Interviewer: The target is a bacterial HEPN domain-containing protein.

Target sequence: MTKDEHIDYWLKSADHDLSAAESLFQAKKYDWCLFIGHLVLEKTLKAIFVCANENKVPPKTHNLVKLAEVSLLGLTDEQKIFLDEVNDFNLETRYPDYKLEYYNSCTKEFTDKYLIKIKEYYKWLKSQIK

Starting antibody Fv: VH: EVKLQQSGAELVKPGASVKLSCTASGFTKGLKYAHWVKQRPGQGLEWIGRIYPKYNLIKYDPKFQGKATITVDMYSNIAYLRLTSLTSEDTAVYYCGRQYGFAPFALWGAGTTVTVSS VL: DIELTQSPSSVPVTLGESVSISCRSSTSLDNPFKLGSLYWFLQRPGQSPQLLIYYVDVRASGVSDRFSGSGSGTDFTLRISRVEAGDFGVYYCLQSFQFPLTFGSGTKLEIK

Designer: All structures and binding outcomes here are computed predictions, not measurements.

Interviewer: Numbering each chain sequentially, with H: for heavy, L: for light and no prefix for the target, take H:Y52V/H:Y55S. Both tyrosines hydrogen-bond to Asp84 and lie against it. H:Tyr52 also touches Ile81, and H:Tyr55 touches Val65 and Lys80.

Designer: This variant ranks far worse than the start, which remains the working design. No reliable pose emerges. The smaller residues probably cannot replace the rings' packing and reach to Asp84, though the loss can't be assigned to either alone.

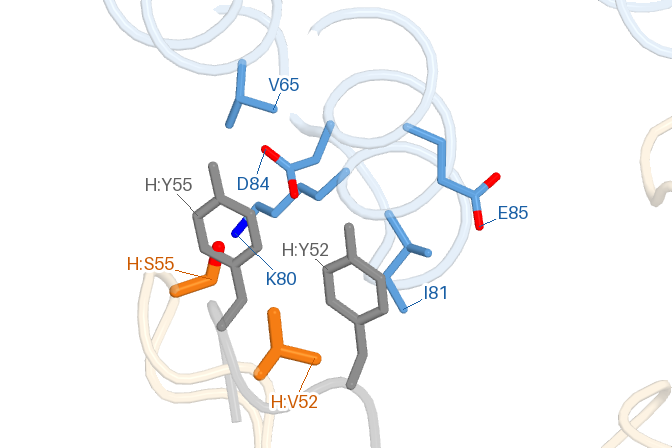
H:Y52V/H:Y55S near target Val65, Lys80, Ile81 and Asp84, with old side chains gray, new ones orange and target residues blue. These views use one predicted model apiece and draw its polar contacts as dashes; the description keeps to bonds found in a majority of the models.

Interviewer: What about H:Y52S/L:Y55S? The second tyrosine, in CDR-L2, rests against Lys113.

Designer: It is far less likely to bind, by the model, and is dropped. Again the placement is uncertain. Both failed pairs remove H:Tyr52, which suggests it matters without isolating it.

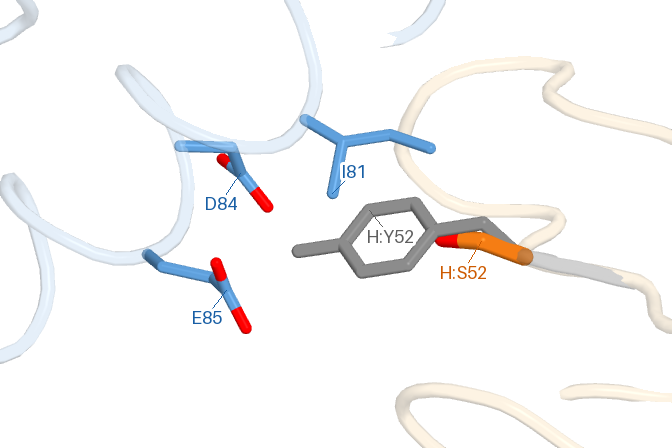
H:Y52S, overlaid on the earlier pose, near target Ile81, Asp84 and Glu85.

Interviewer: In CDR-H3, H:Tyr100 only grazes Tyr102 and Ser105. What does H:Y100F do?

Designer: The ranking hardly moves, so the tyrosine stays. The phenylalanine lies against Glu101, and L:Val58 picks up Thr107. The hydroxyl seems dispensable in this setting.

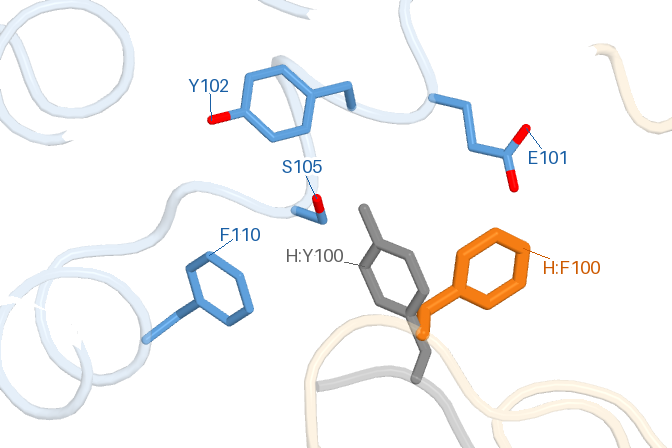
H:Y100F near target Glu101, Tyr102, Ser105 and Phe110.

Interviewer: And L:G36L, at a CDR-L1 glycine that brushes Lys113?

Designer: Predicted binding is about the same, and the glycine is kept. H:Phe102 gains contact with Phe82 and Lys117, but the leucine finds no lasting partner, so its bulk apparently goes unused.

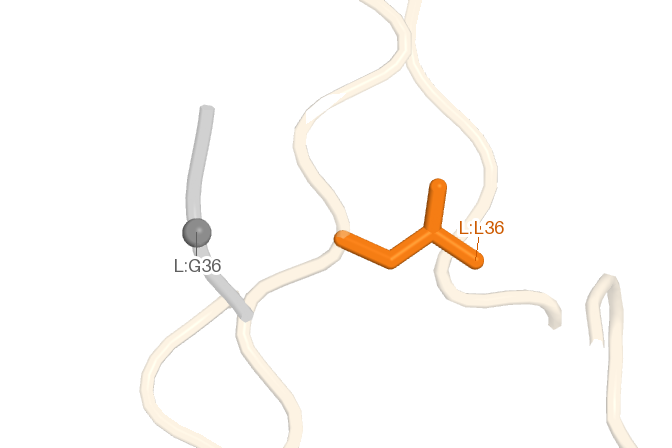
L:G36L, with the old binder overlaid on the new pose and no target residue near enough to draw.

Interviewer: Next is H:L57F/H:G101L. H:Leu57 in CDR-H2 sits on Asp77, Lys80 and Ile81, while H:Gly101 in CDR-H3 scarcely reaches Glu85 and Tyr114.

Designer: The pair is predicted to boost binding and becomes the working design. H:Phe57 covers the same residues, H:Leu101 settles against Tyr102 and Phe110, and H:Arg98 gains a salt bridge to Glu101. A broader ring and a new hydrophobic side chain plausibly bury more surface, but their shares can't be separated.

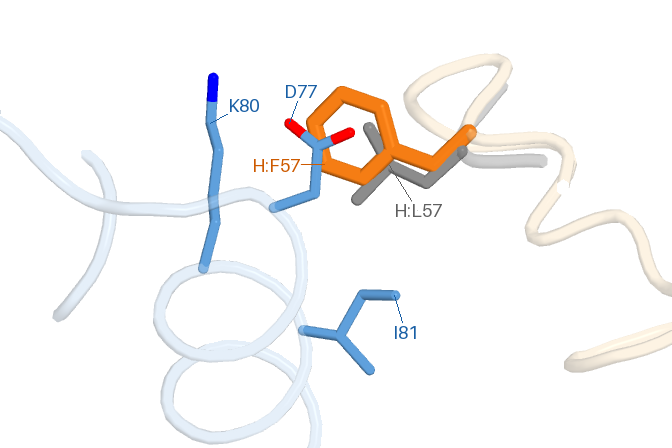
H:L57F against target Asp77, Lys80 and Ile81.

Interviewer: H:K29E reverses a charge in CDR-H1, where the lysine lies against Glu92 and forms a salt bridge with it.

Designer: That ranks worse and is not kept. The glutamate pairs with Arg94 and touches Tyr98, and L:Gly36 gains a backbone hydrogen bond to Lys113. However, H:Thr28 loses Asp97, H:Tyr33 loses Glu85, and the H:Arg98 bridge disappears. In this background, the losses seem to outweigh the gains.

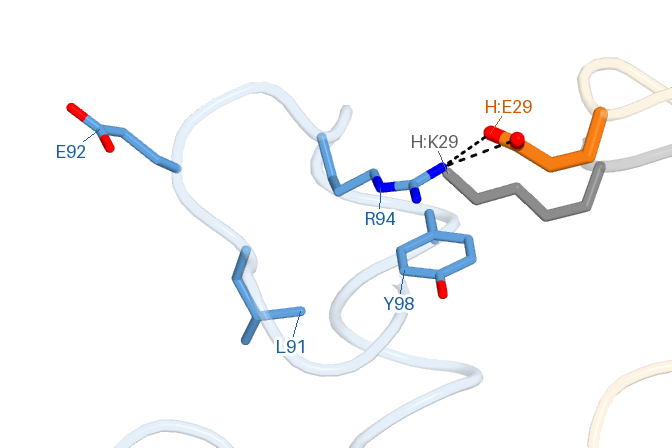
H:K29E near target Leu91, Glu92, Arg94 and Tyr98.

Interviewer: How does L:L35P fare? This CDR-L1 leucine contacts Lys113, Tyr114 and Lys117.

Designer: It is expected to enhance affinity and joins the working design. The proline touches Lys113, Ile116 and Lys117. Nearby, L:Pro32 reaches Glu120 and L:Phe33 reaches Tyr121, while H:Lys32 gains a salt bridge to Asp84. Proline restricts the backbone, so it may hold the loop in a shape that suits this helix.

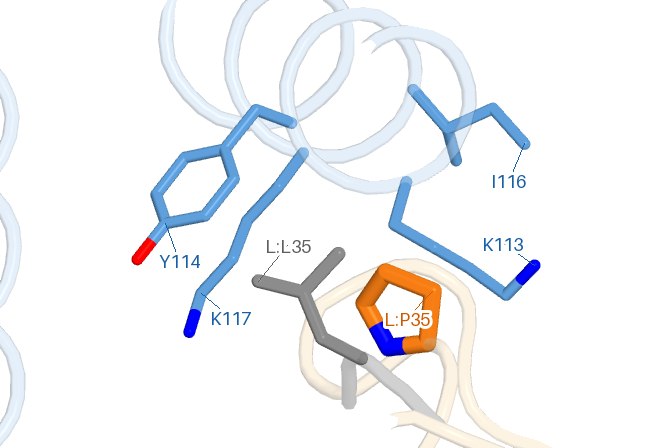
L:L35P against target Lys113, Tyr114, Ile116 and Lys117.

Interviewer: Consider H:Y55L, at the CDR-H2 tyrosine that touches Val65, Lys80 and Asp84 and hydrogen-bonds to the last.

Designer: The model makes it less likely to bind, so the tyrosine stays. Leucine contacts Lys80, Ile81 and Asp84, but misses Val65 and cannot make the hydrogen bond. H:Lys29 gains Asp97, but the H:Lys32 bridge to Asp84 goes, as do H:Phe102's contact with Phe110 and L:Pro35's with Ile116. Aliphatic bulk seems only a partial substitute for tyrosine.

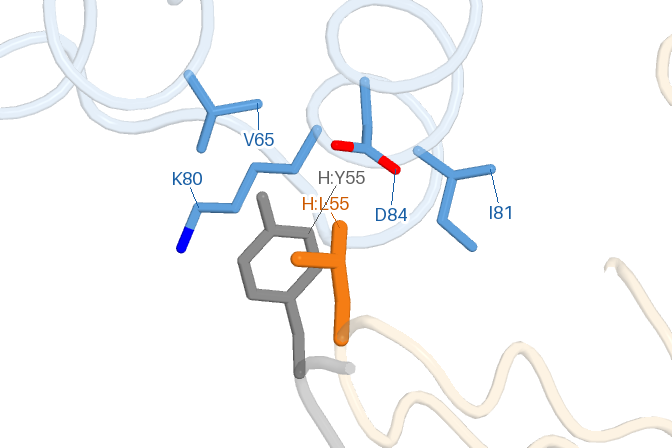
H:Y55L near target Val65, Lys80, Ile81 and Asp84.

Interviewer: Suppose it comes as H:Y55L/H:L101A. In the working design, H:Leu101 now rests on Tyr98 and Glu101.

Designer: This ranks far worse and is discarded. The pose shifts, with H:Leu55 keeping the partners just described and the alanine touching Phe110 instead. H:Tyr100 leaves Glu101, and a new H:Lys54 bridge to Asp88 is among gains that fail to compensate. The drop exceeds that of H:Y55L alone, suggesting that leucine's bulk at H:101 helps seat CDR-H3.

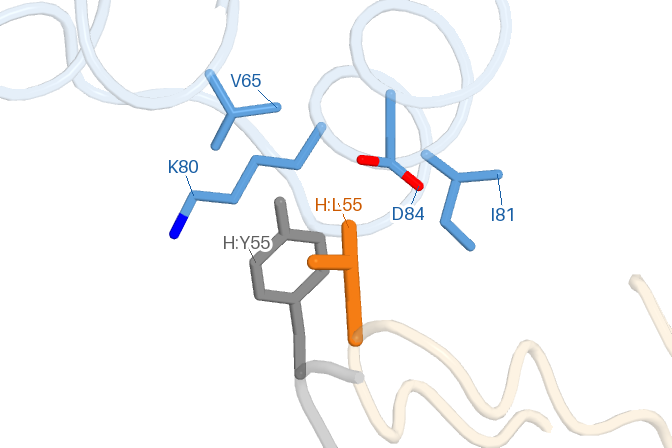
H:Y55L in the paired variant, near target Val65, Lys80, Ile81 and Asp84.

Interviewer: What happens with L:D57A/L:F99E? L:Asp57 in CDR-L2 touches Glu109 and forms a salt bridge with Lys113. L:Phe99 in CDR-L3 lies against Glu78.

Designer: They are predicted to diminish binding, and neither is kept. Neither new residue holds a contact, and Glu78 trades its bridge with H:Arg50 for one with L:Lys34. Removing a charge pair and placing an acid near Glu78 could each contribute.

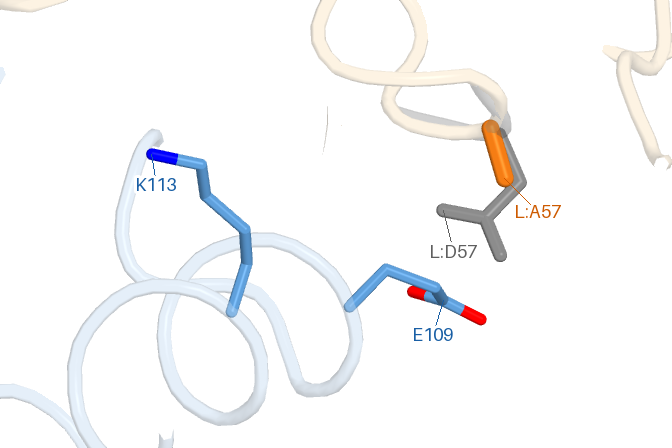
L:D57A near target Glu109 and Lys113.

Interviewer: H:F57R/H:L101K puts positive charges where phenylalanine meets Asp77, Lys80 and Ile81, and leucine meets Tyr98 and Glu101.

Designer: Expected affinity falls sharply, so the working design stands. There is no dependable pose to inspect. Despite the nearby acids, one or both sites probably favor hydrophobic packing over a long, charged side chain.

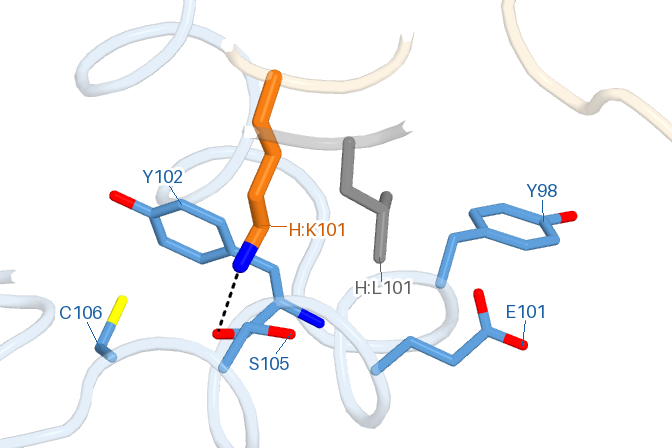
H:L101K near target Tyr98, Glu101 and Tyr102.

Interviewer: In CDR-L1, L:Phe33 lies against Glu120, Tyr121 and Trp124. What about L:F33N?

Designer: It ranks worse, and the phenylalanine remains. Asparagine only skims Lys117 and Glu120, L:Pro35 loses Ile116, and H:Lys32 loses its Asp84 bridge. A small polar amide is probably a poor match for the aromatic patch of Tyr121 and Trp124.

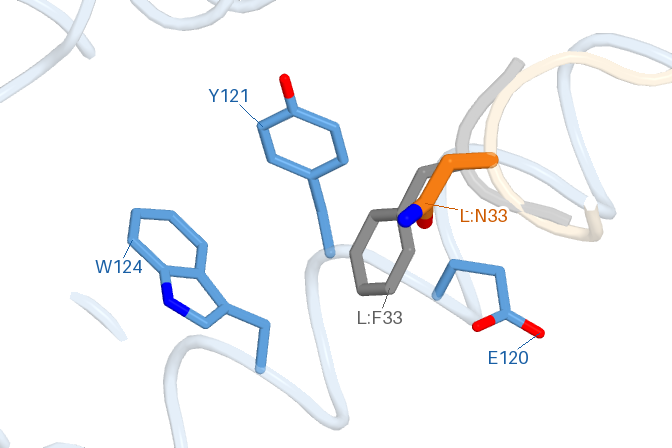
L:F33N near target Glu120, Tyr121 and Trp124.

Interviewer: H:Y55T puts a different hydroxyl-bearing residue at the site touching Val65, Lys80 and Asp84.

Designer: It is predicted to diminish binding greatly and is set aside. The model cannot place it with confidence. Threonine likely falls short of Asp84 and fills less space than leucine, whose penalty is milder. That fits the poor result of the serine-containing pair too.

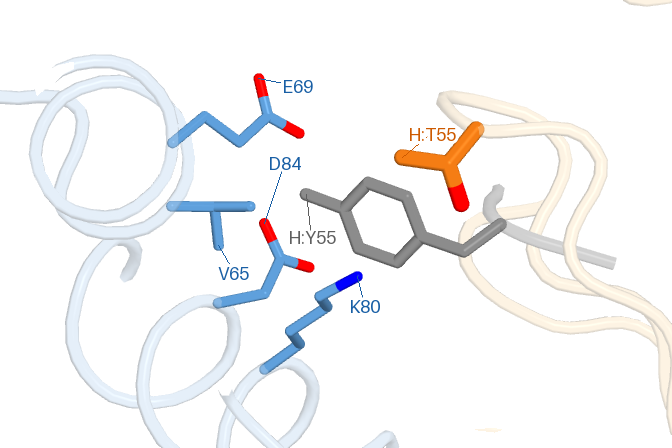
H:Y55T near target Val65, Glu69, Lys80 and Asp84.

Interviewer: And H:P104L, at a CDR-H3 proline with no consistent target contact?

Designer: It ranks about level, so the proline is retained. Leucine doesn't engage the target either. H:Leu101 gains Glu85, while H:Lys32 loses its Asp84 bridge and H:Tyr55 loses Val65, with little apparent net effect.

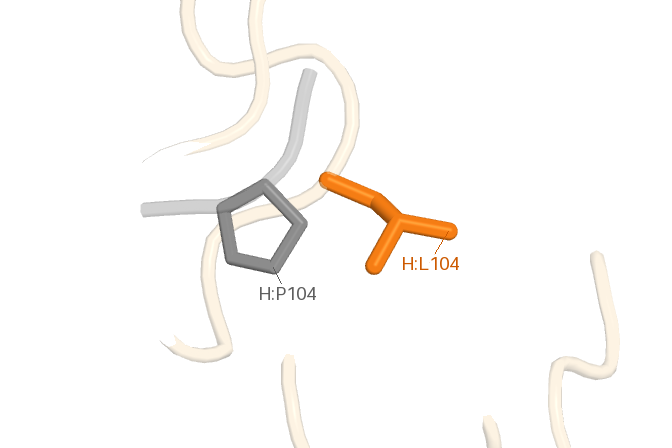
H:P104L, with no target residue near enough to draw.

Interviewer: Take H:K29E/H:Y33E in CDR-H1. H:Lys29 now forms a salt bridge with Asp88 and touches Tyr95 and Tyr98. H:Tyr33 contacts Ile81 and hydrogen-bonds to Glu85.

Designer: This variant is more likely to bind, by the model, and becomes the working design. H:Glu29 touches Tyr98, H:Glu33 has no persistent partner, and H:Phe102 gains Glu85. These contacts don't explain the improvement. H:K29E alone ranks worse in an earlier background and H:Y33E never appears alone, so neither earns individual credit.

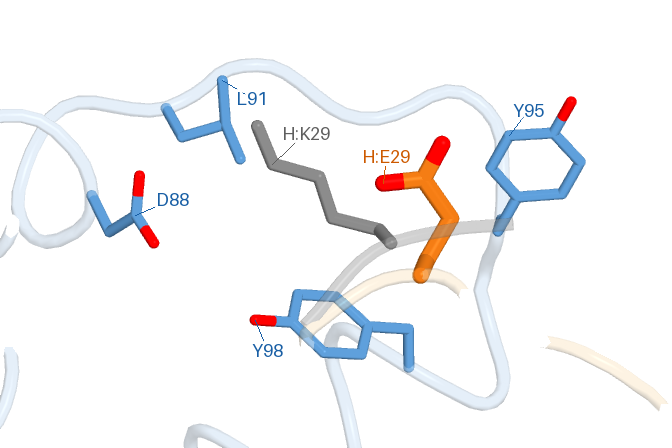
H:K29E near target Asp88, Leu91, Tyr95 and Tyr98.

Interviewer: Which design is best overall?

Designer: That one, carrying H:K29E/H:Y33E/H:L57F/H:G101L/L:L35P. It ranks far better than the start, and its interface is confidently predicted.

Final sequence: VH: EVKLQQSGAELVKPGASVKLSCTASGFTEGLKEAHWVKQRPGQGLEWIGRIYPKYNFIKYDPKFQGKATITVDMYSNIAYLRLTSLTSEDTAVYYCGRQYLFAPFALWGAGTTVTVSS VL: DIELTQSPSSVPVTLGESVSISCRSSTSLDNPFKPGSLYWFLQRPGQSPQLLIYYVDVRASGVSDRFSGSGSGTDFTLRISRVEAGDFGVYYCLQSFQFPLTFGSGTKLEIK

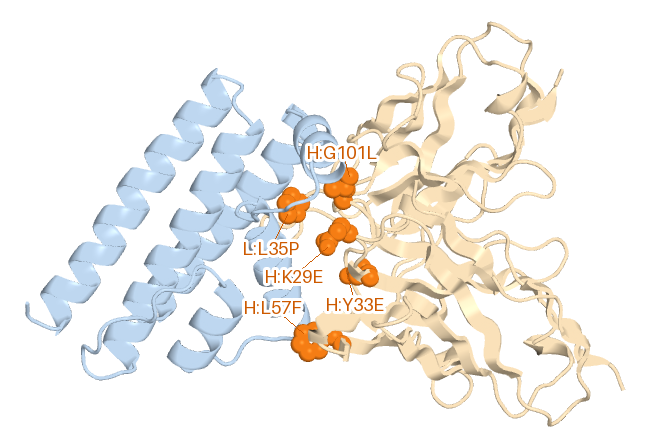
The final complex, with the target pale blue, the binder pale orange and side chains differing from the start as orange spheres.

Interviewer: What does this target want from a binder?

Designer: The predictions favor aromatics along the helix bearing Ile81 and Asp84: tyrosine at H:55, probably tyrosine at H:52, and phenylalanine at H:57. Charge pairs surround them, with H:Lys32 meeting Asp84 and Asp88, H:Lys54 meeting Asp84, and H:Arg50 meeting Glu78, though these residues are never varied.

In CDR-H3, the favored design sets H:Leu101 against Tyr98, Glu101 and Tyr102, and H:Phe102 against Phe89, Tyr102 and Phe110. On the light chain, the predictions favor proline at L:35 and an aromatic at L:33 for Tyr121 and Trp124. They also support keeping L:Tyr55 and L:Asp57 by Lys113 and L:Phe99 by Glu78, on evidence from paired substitutions only.

They disfavor shrinking H:Tyr55, L:Phe33 or H:Leu101, and putting positive charges at H:57 and H:101 together. Extra bulk at L:36 or H:104 brings no predicted gain, and the CDR-H1 glutamates are supported only as a pair.